# Minibinder design against a Natrialbaceae transglutaminase superfamily protein

The target was a transglutaminase superfamily protein from Natrialbaceae.

Target sequence: MPTRRQYLTALAGGLAVGTIARADDIRRYKNRSSLRFLTAPEQFVQPEKTKHTPNLRYFIRRFTQRTDPAYGLYDVVTDVETVQRTKEGDCADLANFVASWLLYRRDTDVQLLVLRPTAEIAQAHVAVINEDHVYDATGHYRSVDQYVDYFSMKPVARTTIRQTG

Starting binder: SERERLIGQVRRIFREELDAEPLGGTFSPAALLERVEREVPLSKEKLGALRHLTFSNFGAPDREVPIDDKEAIRRKFDRVVLAAL

Backbone model:
């Protein structure tokens, strides 16, 4: 649990200089695939790999989130093609797939929304935003405010996926 | 502890709801969570987390979940409750 709280703190606001600043600790946080996904998602999205999934809502409905003793950010983000085939993963795996799907098909901004479910749980959750709509394993919501209120989560970061070419 | 007591109450409700249905039937995660909201004094934040993790793991709120293996479903919900509360 302390490792995941440190992980969440790094995602939400970066590392505190001088309190945990051993080089090994910083490298572990910076080199974790999930942390890179949340901070530089453009390096992970593969829009063209989603071409064989015509219906996003149907895909999400069939997606199986892996059971996780902590709110589900693993160290590794599964590639989009594997997620499309297996229909299984954690919230980051689904977010990468959904973001890729939207980027392939839409001309509007796609963002990651990072949330904290409760103050007592040292976990993070990630969902995808497009035109104020929210997507995650629970479905599709037409409003960020509705989603946040219904699940009583605290938004901690919002990152636009930048594709310059 | 209070956490252990709340976990026990939520697990009891789930076991009652699951046990009331036959193998091959379905259960409604939304109906389950409505009952938990009525009967268990969870904070708003813990209820929200429980809702989110339940729907993430069992499917969208308006779906009926098939009961093809009660023990597997029970184990999955136990992990959800422990993570949420």
């Amino acid at each position: 649990m302390p490792t995941r709280r440190q992980y969440l703190t790094a995602l939400a606001g970066g590392l505190a200089v001088g309190t945990i600043a051993r080089a090994d600790d910083i490298r572990r946080y910076k080199n974790r695939s999930s942390l890179r996904f949340l901070t530089a998602p453009e390096q992970f999205v593969q829009p063209e790999k989603t071409k064989h999934t015509p219906n996003l809502r149907y895909f999400i409905r069939r997606f199986t989130q892996r059971t996780d003793p902590a709110y589900g950010l693993y160290d590794v983000v599964t590639d989009v093609e594997t997620v499309q085939r297996t229909k299984e993963g954690d919230c980051a795996d689904l977010a990468n797939f959904v973001a890729s799907w939207l980027l392939y098909r839409r001309d509007t901004d796609v963002q990651l929304l990072v949330l904290r479910p409760t103050a007592e749980i040292a976990q993070a959750h990630v969902a995808v935003i497009n035109e104020d709509h929210v997507y995650d394993a629970t479905g599709h919501y037409r409003s960020v405010d509705q989603y946040v209120d219904y699940f009583s989560m605290k938004p901690v970061a919002r990152t636009t996926i930048r594709q310059t070419g | 502890s209070e956490r252990e007591r709340l976990i026990g109450q939520v697990r009891r409700i789930f076991r009652e709801e699951l046990d009331a249905e036959p193998l091959g039937g379905t259960f409604s995660p939304a109906a389950l969570l409505e009952r938990v909201e009525r009967e268990v004094p969870l904070s708003k934040e813990k209820l929200g987390a429980l809702r989110h993790l339940t729907f993430s793991n069992f499917g969208a709120p308006d779906r009926e979940v098939p009961i093809d293996d009660k023990e597997a479903i029970r184990r999955k919900f136990d992990r959800v409750v422990l993570a949420a509360l």

All structures and changes in binding were predicted computationally, and none was confirmed by measurement.

## 1. A83F

Predicted binding held with A83F. A83, in the binder's fourth helix, had only grazed target D68, P69 and I121, whereas the phenylalanine rested against target A70. The larger side chain thus reached the target without evident benefit, and the starting binder remained the template.

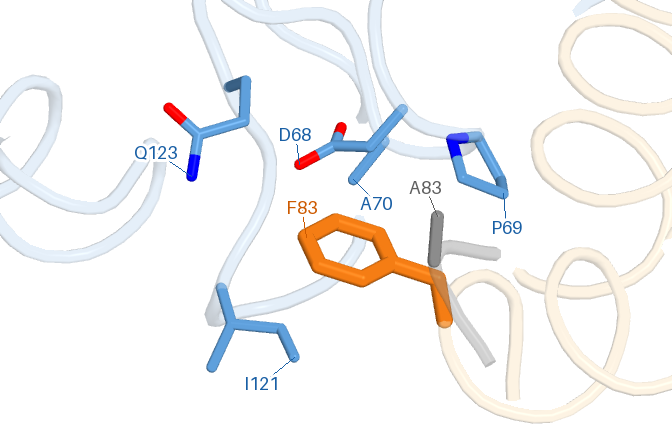
A83F near target D68, P69, A70, I121 and Q123, with the old side chain in gray, the new one in orange and target residues in blue. Dashes in these pictures mark polar contacts in a single prediction; only those that persist from model to model count as bonds in the text.

## 2. P61R

With P61R, binding was expected to increase relative to the template. In a binder loop, P61 had made only marginal contact with target T138. The arginine formed a backbone-to-backbone hydrogen bond with T138 and packed against Y141 in a target strand, although binder H52 lost its contacts with target Y71.

Proline restricts the backbone and lacks an amide hydrogen, so replacing it may have let the loop pair with the target while a long side chain reached the tyrosine. This design became the template.

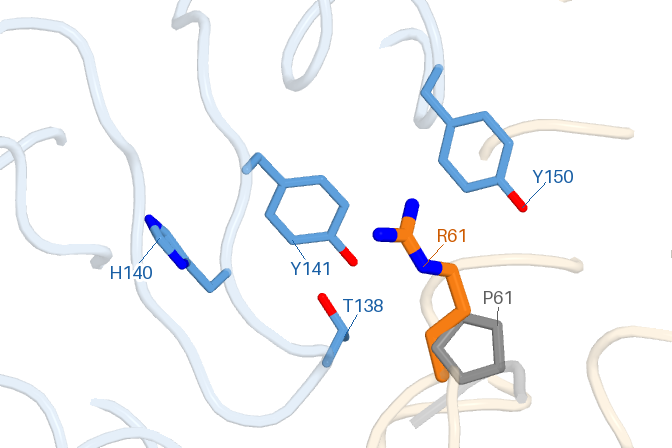
P61R beside target T138, H140, Y141 and Y150.

## 3. L53Q, F55Q and R61A

With L53Q, F55Q and R61A, the modelled complex seemed more loosely bound. In the binder's third helix, Q53 gained packing against target Y71, where leucine had made no stable contact. F55 had rested on target T138, Y150 and F151; glutamine still packed on T138 and F151 and hydrogen-bonded to Y150. A61 lost the arginine's hold on target T138 and Y141, and the binder shifted.

The new contacts apparently did not compensate for losing the aromatic ring and the loop attachment, though no swap could be blamed individually. The template was kept.

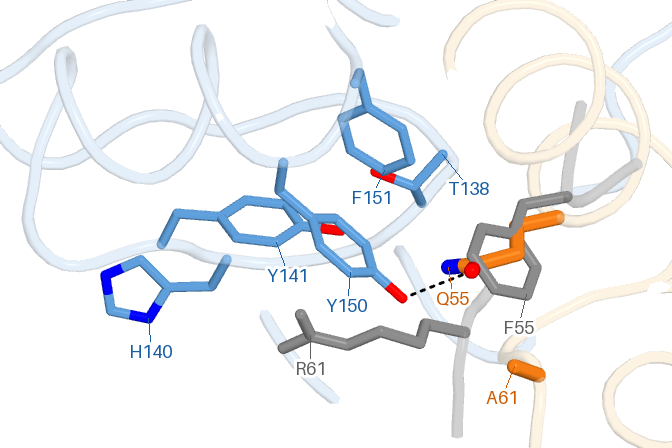
F55Q and R61A with target T138, H140, Y141, Y150 and F151.

## 4. A49S, F55Q and R61L

Given A49S, F55Q and R61L, predicted binding dropped sharply. Binder A49, in the third helix, had packed against target T118, but serine made no lasting contact. Q55 only brushed target T138, and L61 no longer engaged T138 or Y141.

As the binder moved, its K44 lost a backbone hydrogen bond to target S152, and its R51 lost both a hydrogen bond to the Y150 backbone and packing on F151. The disruption extended beyond the swapped positions, and the design was discarded.

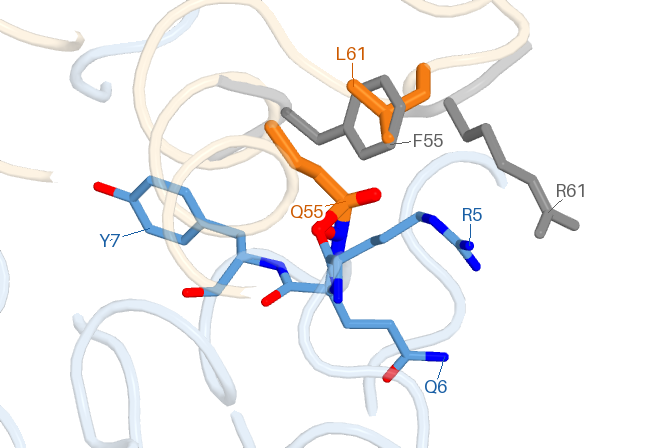
F55Q and R61L, with the old binder superimposed on the new pose and target R5, Q6 and Y7 drawn.

## 5. R61M

The model suggested that R61M did not affect recognition of the target. Like arginine, methionine preserved the backbone hydrogen bond with target T138 and the packing against Y141. A positive charge therefore seemed unnecessary here, and the long, flexible chain common to both residues may have mattered more. The template retained R61.

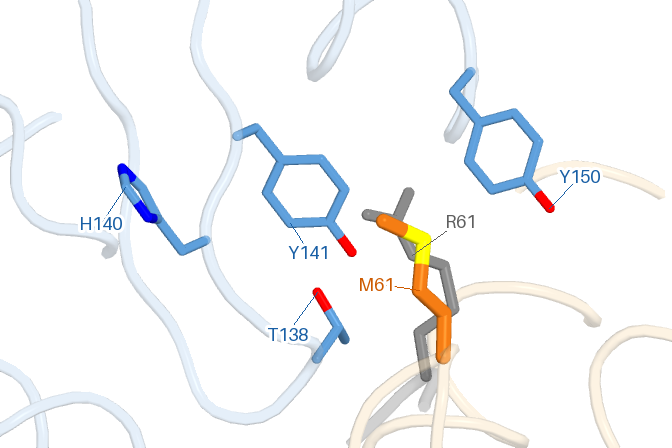
R61M beside target T138, H140, Y141 and Y150.

## 6. G48A, S56D and A83E

Carrying G48A, S56D and A83E, the predicted complex appeared far less stable than the template. In the binder's third helix, G48 had skimmed target Y150, F151 and S152, and alanine packed against the latter two. D56 hydrogen-bonded to target Q65, which serine had only grazed. E83 lost the alanine's faint contact with target E120.

The binder shifted, and its R61 gained a hydrogen bond to the target H140 backbone. However, binder K44 lost its bond to S152, and binder H52 lost its packing on H125 and its bond to D136. The methyl group at position 48 may have crowded a close approach, or the added negative charges may have been unsuitable. These possibilities were not separated, and the template was unchanged.

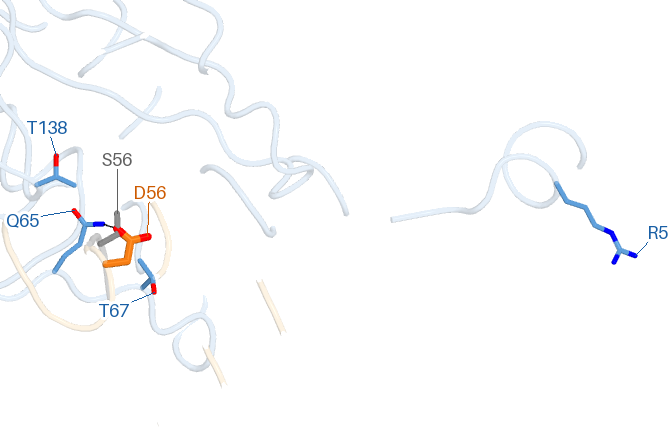
S56D with target R5, Q65, T67 and T138.

## 7. F55Q, A60N and R61P

Predicted binding worsened greatly with F55Q, A60N and R61P. Q55 packed against target T138 and hydrogen-bonded to its backbone, but lacked the phenylalanine's contacts with Y150 and F151. In the binder loop, A60 had lightly touched target A137, T138 and G139; neither N60 nor the restored P61 made stable contact.

In the shifted pose, binder A83 gained a backbone hydrogen bond to target Q123, while binder K44 lost its bond to S152. Losing aromatic packing and loop pairing together was again the likely cost, and the swaps were not retained.

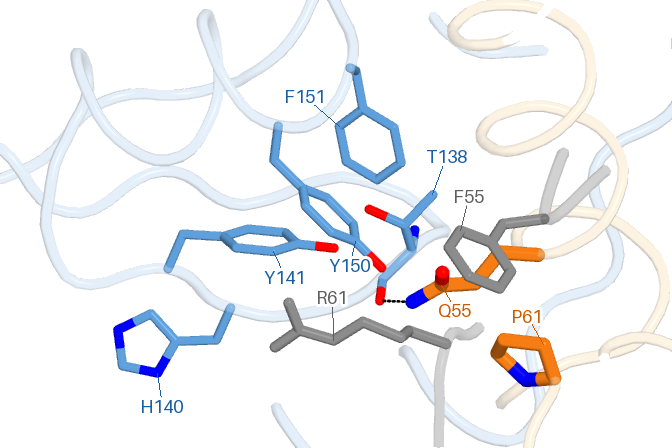
F55Q and R61P with target T138, H140, Y141, Y150 and F151.

## 8. R51A, R61M and D62Q

With R51A, R61M and D62Q, binding was expected to fall far below that of the template. R51, in the binder's third helix, had hydrogen-bonded to the target Y150 backbone and packed against Y150 and F151. Alanine kept only the F151 contact. M61 now lay on Y150 instead of engaging T138 and Y141, and in the same loop Q62 lost the aspartate's weak contact with the target's R61.

Because R61M alone had been neutral, suspicion fell on R51A, D62Q or the combination. The lost hold of binder R51 on target Y150 was a plausible cause. The template was kept.

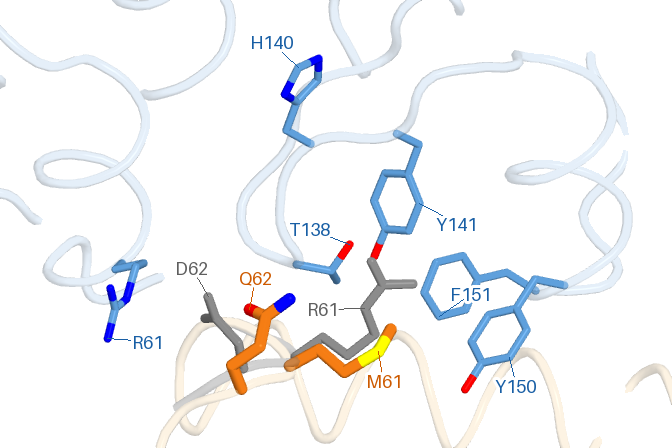
R61M and D62Q with the target's R61, T138, H140, Y141, Y150 and F151.

## 9. K44P

With K44P, the modelled complex seemed just as tightly bound. K44, early in the binder's third helix, had formed a salt bridge with target D149 and a backbone hydrogen bond to S152. Proline kept only the backbone bond, and binder A83 gained packing on target P69. The salt bridge appeared dispensable, but the swap offered no advantage and was not adopted.

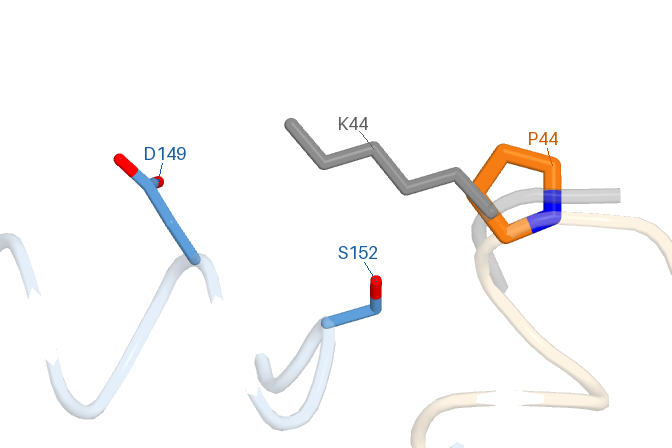
K44P beside target D149 and S152.

## 10. K44F

Given K44F, predicted binding stayed level. Phenylalanine replaced the salt bridge with packing against target D149 and S152, and the backbone bond to S152 persisted. Binder A83 again rested on target P69. Lysine, proline and phenylalanine performed alike, suggesting that this position contributed mainly through its backbone. The template kept K44.

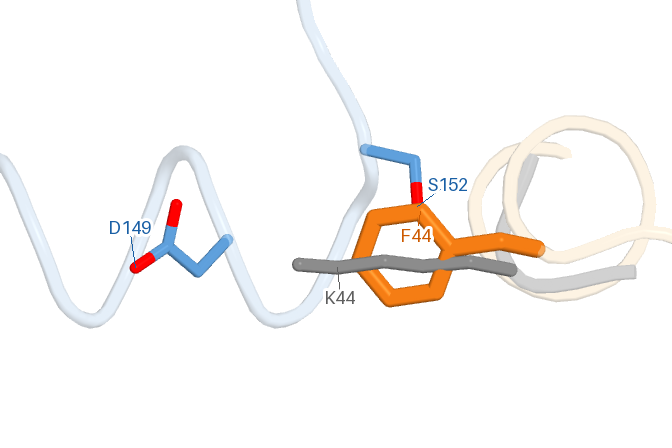
K44F beside target D149 and S152.

## 11. R12E, S56T and L82E

The model suggested that R12E, S56T and L82E together enhanced recognition of the target. Positions 12 and 82, in the binder's first and fourth helices, made no stable target contact before or after. T56 packed against target Q65, whereas serine had only grazed Q65, T67 and T138. Binder H52 regained its hydrogen bond and packing with target Y71, and binder R79 formed a salt bridge with target D68.

Threonine's extra methyl group may have improved the fit, but indirect effects of the glutamates could not be excluded. All three swaps entered the template.

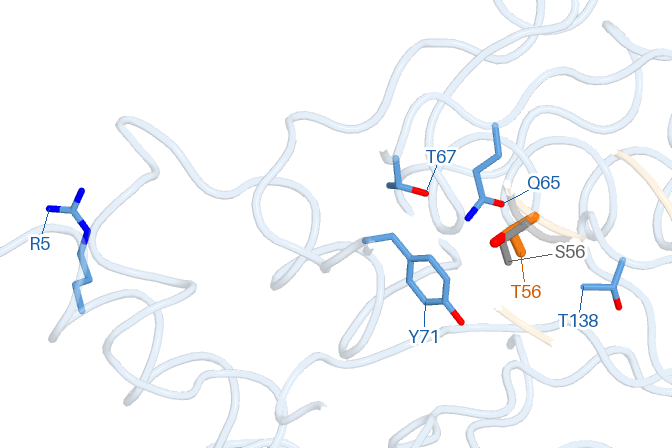
S56T with target R5, Q65, T67, Y71 and T138.

## 12. H52F

Carrying H52F, the predicted complex appeared more stable than the template. H52, in the binder's third helix, had hydrogen-bonded to target Y71, D136 and Y147 and packed against Y71, H125, T138, F151 and M153. Phenylalanine gave up those bonds and the Y71 contact, kept the remaining packing and added target P117.

Binder A60 also gained a backbone-to-backbone hydrogen bond with target A137. Binder L53 and N57 lost packing on target Y71 and P69, respectively, and the bridge from binder R79 to target D68 disappeared. A nonpolar ring probably suited this partly hydrophobic site better than histidine, whose polar atoms are costly to remove from water. This design became the template.

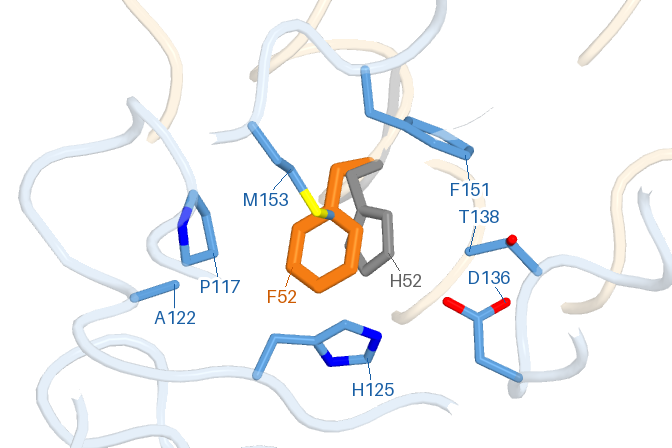
H52F among target P117, A122, H125, D136, T138, F151 and M153.

## 13. F55L

Predicted binding held with F55L. Leucine retained packing against target T138 and F151 but not Y150. Binder A60 gained packing on T138, and binder R61 a hydrogen bond to the target H140 backbone, possibly offsetting the loss. An aromatic ring thus seemed optional when the side chain stayed hydrophobic. The template kept F55.

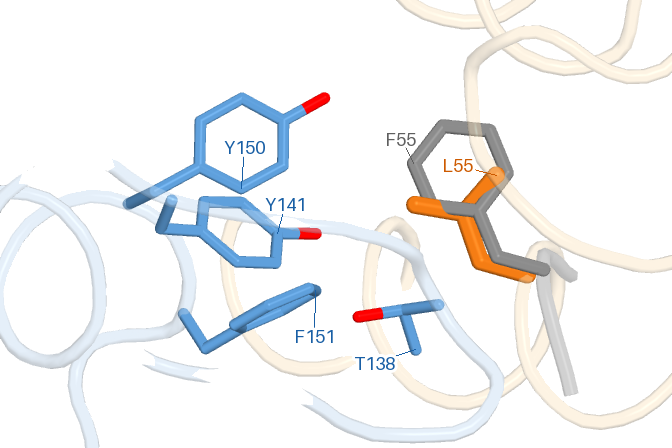
F55L with target T138, Y141, Y150 and F151.

## 14. R51I, F55L and D62P

With R51I, F55L and D62P, binding was expected to decrease greatly relative to the template. No reliable bound arrangement emerged, so the new contacts could not be assigned. In the template, binder R51 and F55 had both engaged target Y150 and F151, and binder D62 had packed against the target's R61.

F55L alone had been tolerated, which implicated the other swaps or the combination. Isoleucine cannot donate arginine's side-chain hydrogen bonds, and proline may have distorted the loop. The design was discarded.

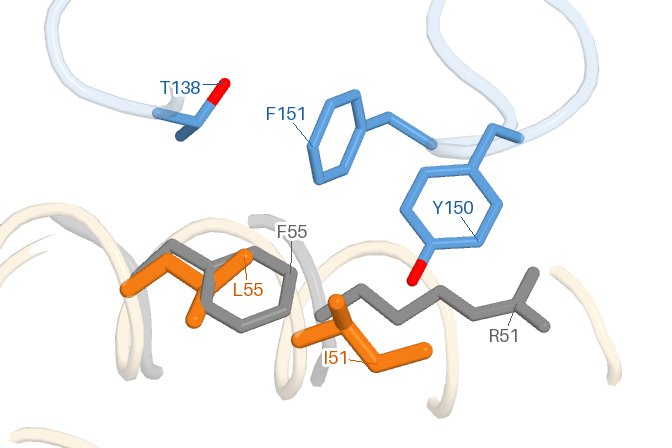
F55L and R51I with target T138, Y150 and F151.

## 15. F14I

With F14I, the modelled complex seemed as tightly bound as before. Neither residue at this position in the binder's first helix made stable contact with the target, consistent with the neutral result. The template was unchanged.

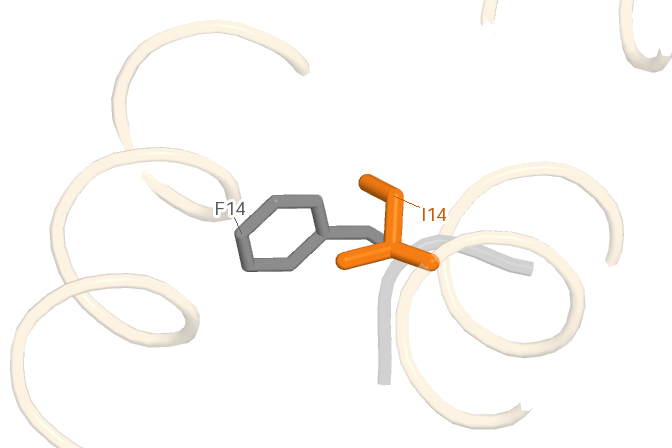
F14I, with no target residue close enough to be drawn.

## Final design and target preferences

The best design was design 12, which carried R12E, H52F, S56T, P61R and L82E. It was predicted to bind far better than the starting binder, with a confidently modelled interface.

Final binder: SERERLIGQVREIFREELDAEPLGGTFSPAALLERVEREVPLSKEKLGALRFLTFTNFGARDREVPIDDKEAIRRKFDRVVEAAL

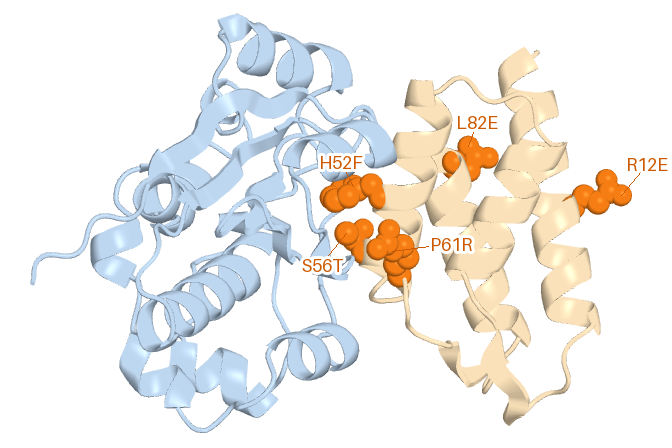
The whole final complex, with the target in pale blue, the binder in pale orange and side chains that differ from the start as orange spheres.

The predictions favored an interface carried by the binder's third helix and the following loop. At binder position 52, they preferred phenylalanine to histidine against target P117, H125, T138, F151 and M153. At 55, either phenylalanine or leucine covered target T138 and F151. At 61, a long, flexible arginine or methionine supported backbone pairing with target T138 and packing on Y141. Binder position 44 accepted varied side chains while its backbone bond to target S152 persisted.

Evidence from combined swaps supported, less firmly, keeping binder R51 against target Y150, T56 against target Q65, small residues at 48 and 60, and D62 in the loop. The predictions argued against proline at binder position 61, and against combinations that placed glutamine at 55, replaced R51 or displaced the helix from target Y150, F151 and S152.